Designing a minibinder against an LprI-like domain

A tryptophan stands out at this site, its broad ring set among other aromatic side chains and methionines on a helical surface. Nearby runs a polar loop with two acidic residues. The target is a lysozyme inhibitor LprI-like N-terminal domain-containing protein from Alphaproteobacteria, and our binder has 72 residues and three helices. All structures and binding effects here are predicted by computation, and none is measured in a laboratory.

The target sequence: MQFRRPLSLLALALLVVGPHPVRADAPAAKDIAVIGDCLRKQDKKSGSQEADEAVCLMAVAKPCMGGDETAVTARRQIDCLDRERLVWDQIVNDSYKTMMNALEPDQQAKLREMQRSWIQTRDLTCAFWYDYFQGTMANPMIAYCNNRETARRAIFLRIFAADIAERK

The starting binder: MSKEQQALKEFAAMHNKTKKEFEEAGLTSPADKLKALIALKKEIDKTLKERGISDEETMSQARFLLFTRFAP

Folding the sequences together gives this model.
């Protein structure tokens, strides 16, 4: 037992080493810029012109589909939606890291529980919509739901992360 | 253009028009959207049946197009 080596790179590696996922999951820099620029535009709105970060949903996916989702295959719809979701996933993860680095331990525990519950709720919500609408073999609806729910969570956490960054 | 593709383009146009009409009338709450979603799904399913369209891909596409416009 290597108790005298508390820095456990092996334990950390074991925590991240589930079957190593295909690494096609990283968002492209241009996609990050598209959504980031949209969100910064919303940040600049005055109090009498309310910001609406929800307008940034589909900012990558819609152009990826050529601007007309009826003219492309279900596979391309799914791929474009998943491509956008990678950007929202990164914002969720970056916002979570910013919060964890600044929060007190009891707040960190609450944030961890909140995000664990949200992942479960997202998956169940999107499964419910698919089932309620009697989904079939092509699943662009699940990809849309996952993209939308992840975007909503990213926008929510980004507000906390921005507040923390301003305190520095 | 196939009857399936024509139906999907007609649905997309109808949903865009309905969404705009709802926004102009101030019917933008999650409840308003959910009621529209349920009602429009019934109309889509009826129209597809009347046109003899039953393939799973077209039905899935029709529901996807509705959801992107009216998800609460």
């Amino acid at each position: 037992m290597q108790f005298r080596r508390p820095l456990s790179l092996l334990a950390l590696a074991l925590l991240v080493v589930g079957p190593h996922p295909v690494r096609a999951d990283a968002p492209a820099a241009k996609d990050i810029a598209v959504i980031g620029d949209c969100l910064r535009k919303q940040d600049k709105k005055s109090g009498s012109q309310e910001a609406d970060e929800a307008v940034c949903l589909m900012a990558v996916a819609k152009p990826c589909m050529g601007g007309d989702e009826t003219a492309v295959t279900a596979r391309r719809q799914i791929d474009c939606l998943d491509r956008e979701r990678l950007v929202w996933d990164q914002i969720v993860n970056d916002s979570y890291k910013t919060m964890m680095n600044a929060l007190e331990p009891d707040q960190q525990a609450k944030l961890r529980e909140m995000q664990r519950s949200w992942i479960q709720t997202r998956d169940l919500t999107c499964a419910f919509w698919y089932d309620y609408f009697q989904g079939t073999m092509a699943n662009p609806m699940i990809a849309y739901c996952n993209n939308r729910e992840t975007a909503r969570r990213a926008i929510f956490l980004r507000i906390f992360a921005a507040d923390i960054a301003e305190r520095k | 253009m196939s009857k399936e593709q024509q139906a999907l383009k007609e649905f997309a146009a109808m949903h865009n028009k309905t969404k705009k009409e709802f926004e102009e009338a101030g019917l933008t709450s999650p409840a308003d959207k959910l009621k529209a979603l349920i009602a429009l799904k019934k109309e889509i399913d009826k129209t597809l049946k009347e046109r003899g369209i039953s393939d799973e891909e077209t039905m899935s596409q029709a529901r996807f197009l509705l959801f992107t416009r009216f998800a609460p």

At the outset, the binder's third helix lays Phe64 and Phe67 against the target's helices, with Phe67 touching that tryptophan, Trp129. The second helix meets target Trp129 and Phe133, and the first reaches the target loop at Asp68 and Thr70. Every candidate is made from the current lead, the best binder so far, and compared with it.

1. We begin with leucine in place of Ala12, which is computed to be strongly favorable. Alanine, on the first helix, only grazes target Thr70, whereas leucine rests against both Glu69 and Thr70. Binder Leu8 and Lys9 also settle against that threonine, although Leu65 loses its loop contacts. The larger side chain probably fills a gap beside the loop. This candidate becomes the current lead.

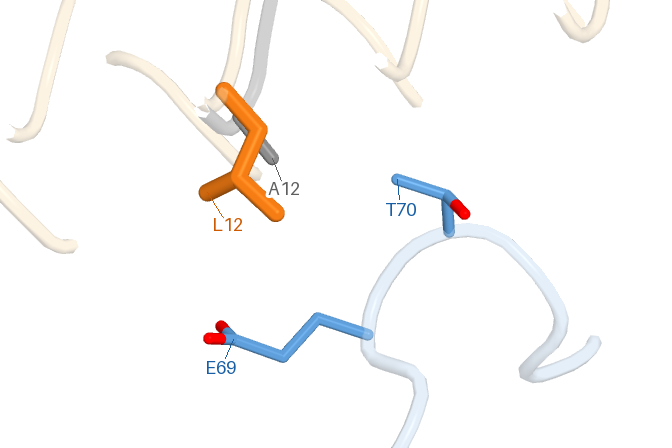
Leucine in place of Ala12 beside target Glu69 and Thr70, with the old side chain gray, the new one orange and target residues blue. Each close-up shows one of several predicted models, with close polar atoms joined by dashes; the text goes by what most predictions agree on, which may be fewer bonds.

2. Leucine in place of the binder's Ala71 is computed to be strongly unfavorable. This tail position keeps its packing and backbone hydrogen bond with target Arg148, and adds contacts with Trp129 and Tyr144. However, binder Arg63 leaves target Phe133, and binder Phe67 leaves target Cys145. The added bulk may disturb its neighbors, and alanine stays.

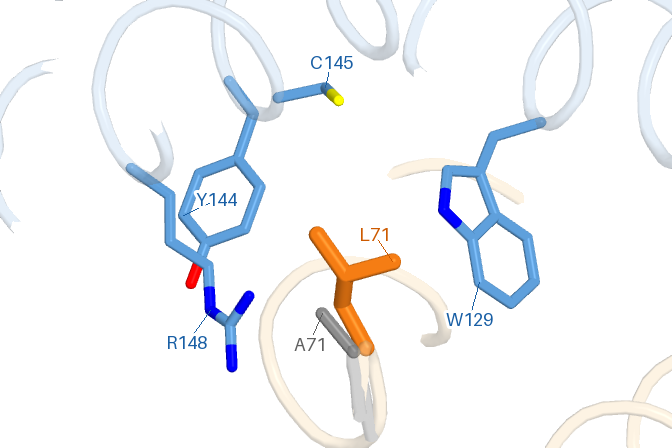
Leucine in place of binder Ala71, with target Trp129, Tyr144 and Arg148.

3. With isoleucine in place of Arg69, the result is computed to be strongly unfavorable. Arginine reaches from the third helix to form a salt bridge with target Glu69. Isoleucine, short and uncharged, finds no lasting partner, so the lost charge pair is the likely cause.

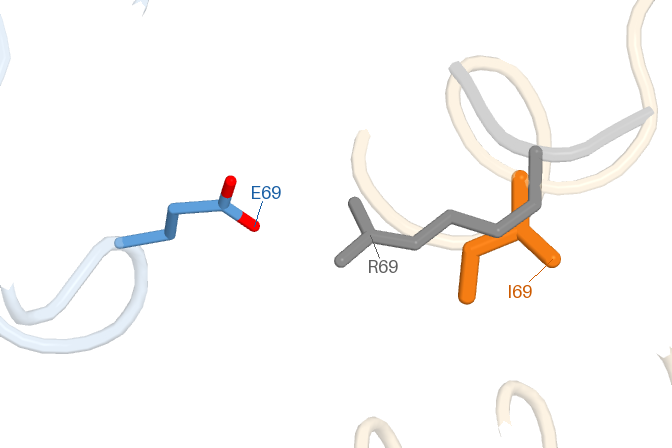
Isoleucine in place of Arg69, with target Glu69.

4. Next come tyrosine in place of Phe67, glutamate in place of Thr68 and phenylalanine in place of Pro72, together computed to be strongly unfavorable. The original residues cover target Trp129, Met141, Tyr144 and Cys145, with a backbone hydrogen bond to Arg148. The candidate cannot be placed reliably on the target, so we have no new contacts to read and cannot blame any one change.

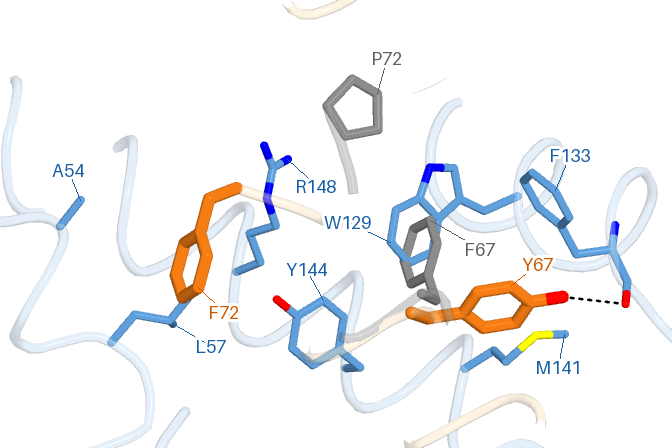
Tyrosine in place of Phe67 and phenylalanine in place of Pro72, with target Trp129, Met141, Tyr144 and Arg148.

5. Tryptophan in place of Leu37 is computed to be unfavorable. Leucine, on the second helix, touches both target Trp129 and Phe133, while tryptophan keeps only Phe133. Binder Leu34 also loses target Trp129, and binder Phe64 loses target Tyr144. The double ring may be too large to fit here.

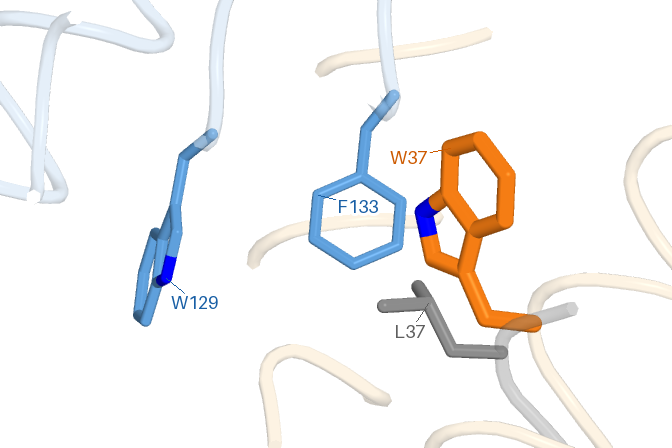
Tryptophan in place of Leu37, with target Trp129 and Phe133.

6. A candidate with methionine in place of Leu34 and isoleucine in place of both Arg63 and Phe67 is computed to be strongly unfavorable. The binder shifts on the target. Position 34 leaves target Trp129, position 63 trades Phe133 and Gln134 for Met137 and Met141, and position 67 retains only Met141 and Tyr144. Reduced cover of the tryptophan may matter, but the three effects cannot be separated.

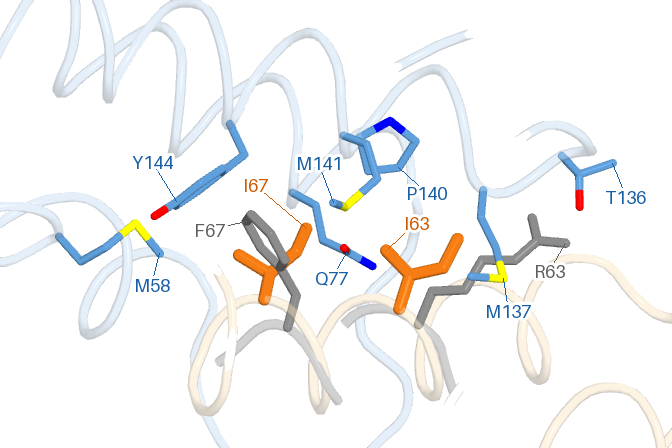
Isoleucine in place of Phe67 and Arg63, with the old binder laid onto the new pose near target Met137, Met141 and Tyr144.

7. Tyrosine in place of Arg63 is computed to be favorable. Arginine lies against target Phe133 and hydrogen bonds to the backbone of Phe133 and Gln134. Tyrosine gives up those bonds and spans Phe133 and Met141, suggesting that a ring suits this nonpolar patch. Nearby, binder Leu37 and Lys41 pick up target Tyr132, while some other packing is lost. We carry Tyr63 forward alongside Leu12.

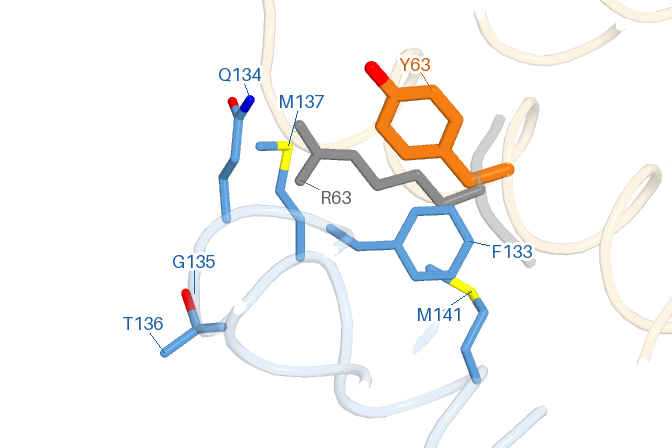
Tyrosine in place of Arg63, with target Phe133, Gln134 and Met141.

8. Now take threonine in place of Gln61, leucine in place of Thr68 and glutamine in place of Pro72, a set computed to be strongly unfavorable. Hydrogen bonds to target Val72, Tyr144 and Arg152 disappear, one at each position, as does the proline's contact with Trp129. Binder Leu12 also comes off the loop. The new leucine reaches target Met58, apparently too little to compensate.

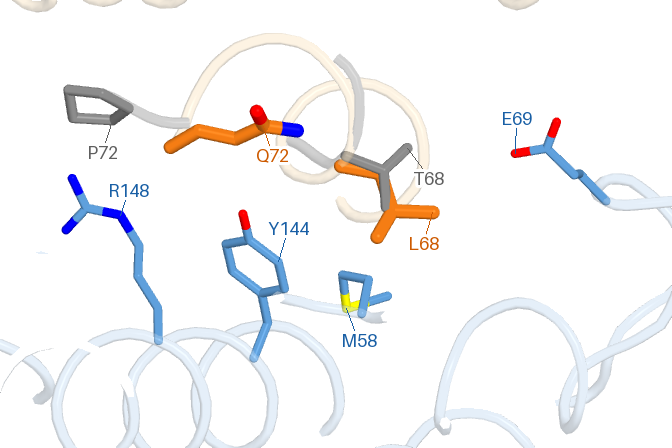
Glutamine in place of Pro72 and leucine in place of Thr68, with the old binder laid onto the new pose near target Met58, Tyr144 and Arg148.

9. On its own, isoleucine in place of Phe67 is computed to be strongly unfavorable. Phenylalanine sits among target Trp129, Phe133, Met141 and Tyr144, and isoleucine touches all but Phe133. A smaller, branched side chain probably cannot fill this aromatic hollow as a flat ring does.

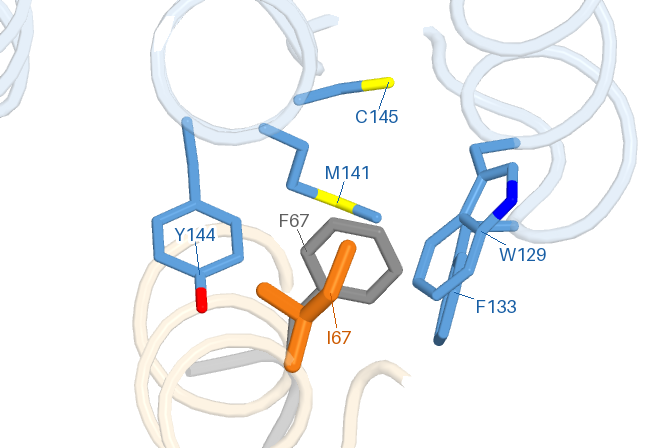
Isoleucine in place of Phe67, with target Trp129, Phe133, Met141 and Tyr144.

10. At the binder's last position, phenylalanine in place of Pro72 is computed to be unfavorable. Both residues touch target Trp129 and make a backbone hydrogen bond to Arg148, but the bond to Arg152 is lost. Binder Leu37 also slips off the tryptophan. Proline's rigidity may help position the chain end.

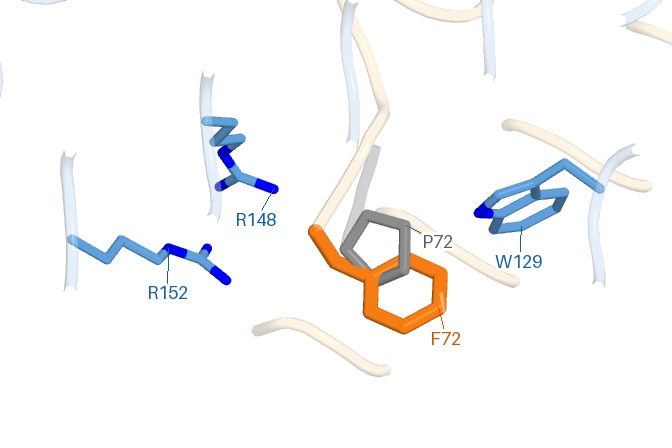
Phenylalanine in place of Pro72, with target Trp129, Arg148 and Arg152.

11. Glutamine in place of Leu65 is computed to be unfavorable. The contact moves from target Glu69 to Thr70, while binder Gln5 loses its hydrogen bond to that threonine and binder Lys9 its salt bridge with target Asp68. A polar side chain here seems to unsettle the first helix's approach to the loop.

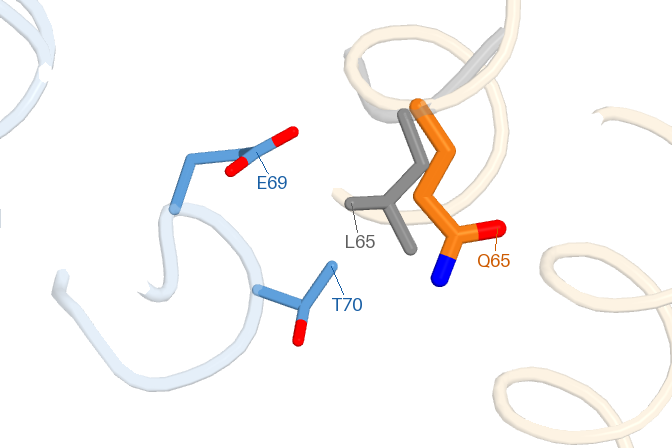
Glutamine in place of Leu65, with target Glu69 and Thr70.

12. Combining glutamate in place of Leu12, glutamine in place of Ile38 and glutamate in place of Gln61 is computed to be strongly unfavorable. Position 12 loses its packing on the loop, position 38 still only brushes target Tyr132, and position 61 moves its hydrogen bond from target Val72 to Gln77. The acidic loop may repel the new negative charges, though neither is tested alone.

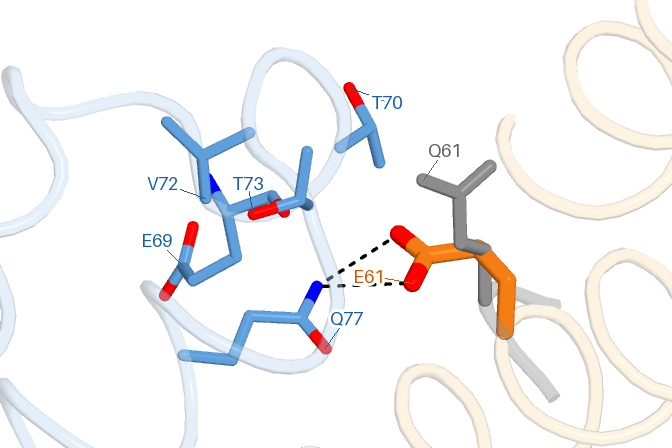
Glutamate in place of Gln61, with target Glu69, Val72 and Gln77.

13. Leucine in place of His15, asparagine in place of Phe22 and arginine in place of Gln61 are together computed to be favorable. Positions 15 and 22 have no persistent target contact before or after. Where glutamine bonds only to the backbone of target Val72, arginine bonds to the backbone of target Thr70, Ala71 and Val72 and leans on that alanine. This plausibly outweighs losses such as binder Lys9's salt bridge, but the arginine is not isolated. All three changes enter the current lead.

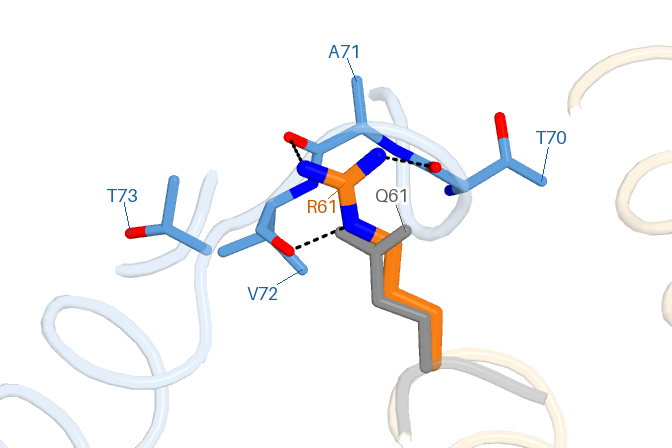
Arginine in place of Gln61, with target Thr70, Ala71 and Val72.

14. Lysine in place of Arg61 is computed to be roughly neutral. Of arginine's backbone partners, lysine keeps only target Thr70, which it also lies against. A long, positive side chain may therefore matter more than the full set of hydrogen bonds. The current lead keeps arginine.

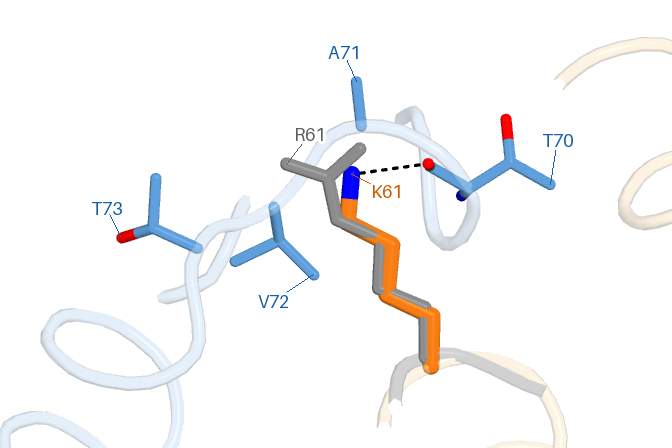
Lysine in place of Arg61, with target Thr70, Ala71 and Val72.

15. With threonine in place of Tyr63, the outcome is computed to be unfavorable. Threonine keeps target Phe133 but exchanges Met141 for Met137, which binder Glu56 and Met59 no longer touch. It is probably too short to span the patch that tyrosine covers.

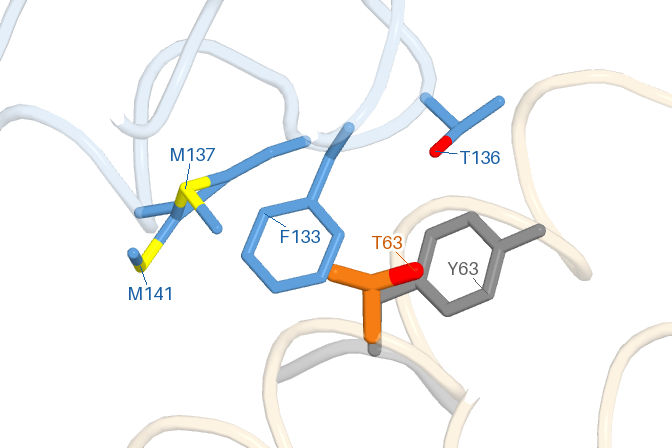
Threonine in place of Tyr63, with target Phe133, Met137 and Met141.

16. Phenylalanine in place of Leu34 is computed to be about neutral. Leucine by now only skims target Trp129, and the ring makes fuller contact. Yet binder Leu37 loses that same tryptophan, and binder Phe67 and Ala71 shed some packing. Gain and loss appear to cancel, and leucine stays.

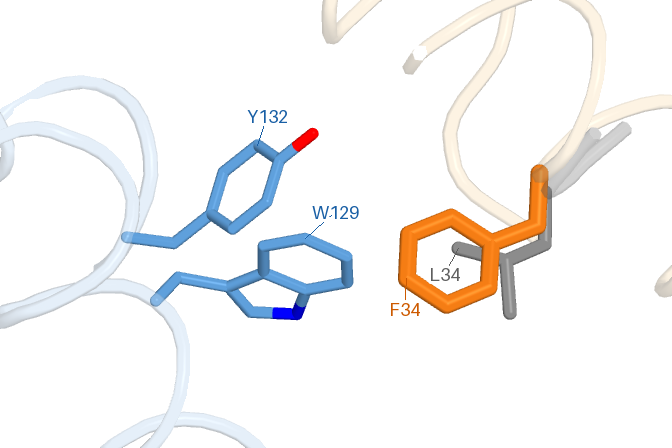
Phenylalanine in place of Leu34, with target Trp129 and Tyr132.

17. A charge reversal, glutamate in place of Lys41, is computed to be unfavorable. Lysine lies across target Tyr132 and Phe133. Glutamate gains a hydrogen bond to Tyr132 but leaves Phe133, and the binder's third helix loses contacts with target Met137. Lysine's longer chain and positive charge may suit these rings better.

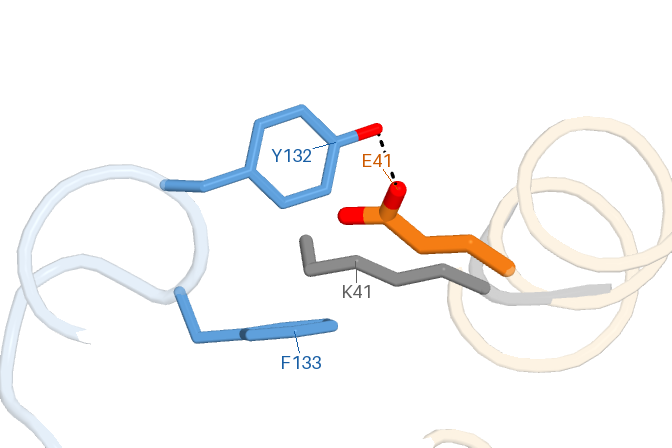
Glutamate in place of Lys41, with target Tyr132 and Phe133.

18. Methionine in place of Gln5, glutamate in place of Leu8 and alanine in place of Lys9 are jointly computed to be strongly unfavorable. Target Thr70 loses the hydrogen bond from position 5 and the packing from position 8, and position 9's faint loop contacts vanish. Binder Arg61 also lets go of target Ala71. The set seems to loosen the modelled hold on the loop.

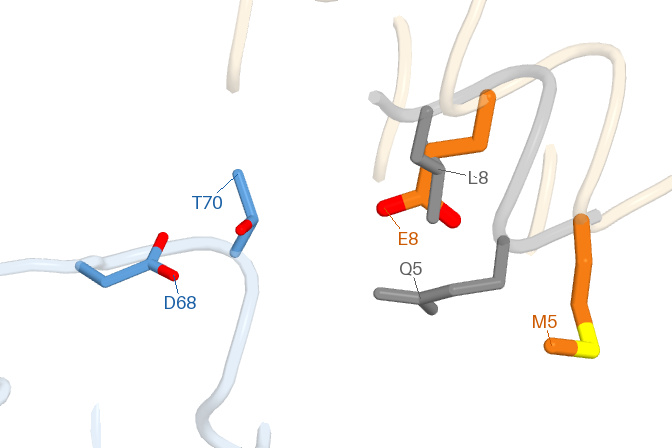
Methionine in place of Gln5 and glutamate in place of Leu8, with target Asp68 and Thr70.

The best design overall is candidate 13, carrying Leu12, Leu15, Asn22, Arg61 and Tyr63. Relative to the start it is computed to be strongly favorable, and its interface is predicted with confidence.

Its sequence: MSKEQQALKEFLAMLNKTKKENEEAGLTSPADKLKALIALKKEIDKTLKERGISDEETMSRAYFLLFTRFAP

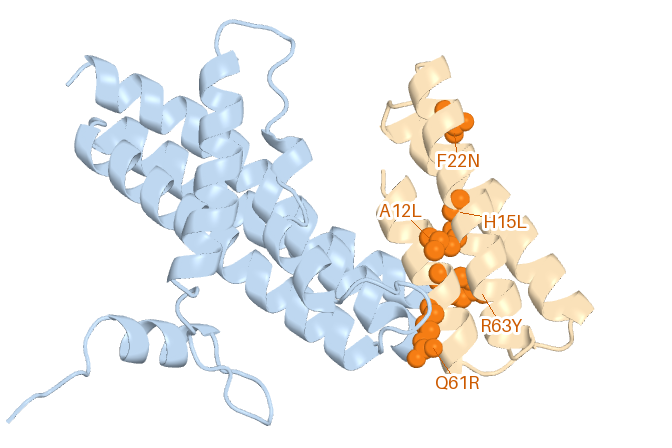
The final complex, with the target pale blue, the binder pale orange and side chains that differ from the start as orange spheres.

So what does this target want? On its helical surface, the predictions favor aromatic rings from the binder's third helix: Phe67 between target Trp129 and Tyr144, and Tyr63 across target Phe133 and Met141. Binder Phe64 packs broadly too, though it is never varied. Around this core they favor the binder's Leu37, Lys41, small Ala71 and rigid Pro72.

At the target loop, the predictions favor leucine at binder positions 12 and 65, arginine or lysine at 61, and arginine at 69 to pair with target Glu69. They argue against shrinking the core rings and against extra bulk at binder positions 37, 71 and 72, although 34 tolerates a ring. More tentatively, since the evidence comes from combined changes, they favor keeping binder Gln5, Leu8 and Thr68, and avoiding acidic side chains opposite the acidic loop.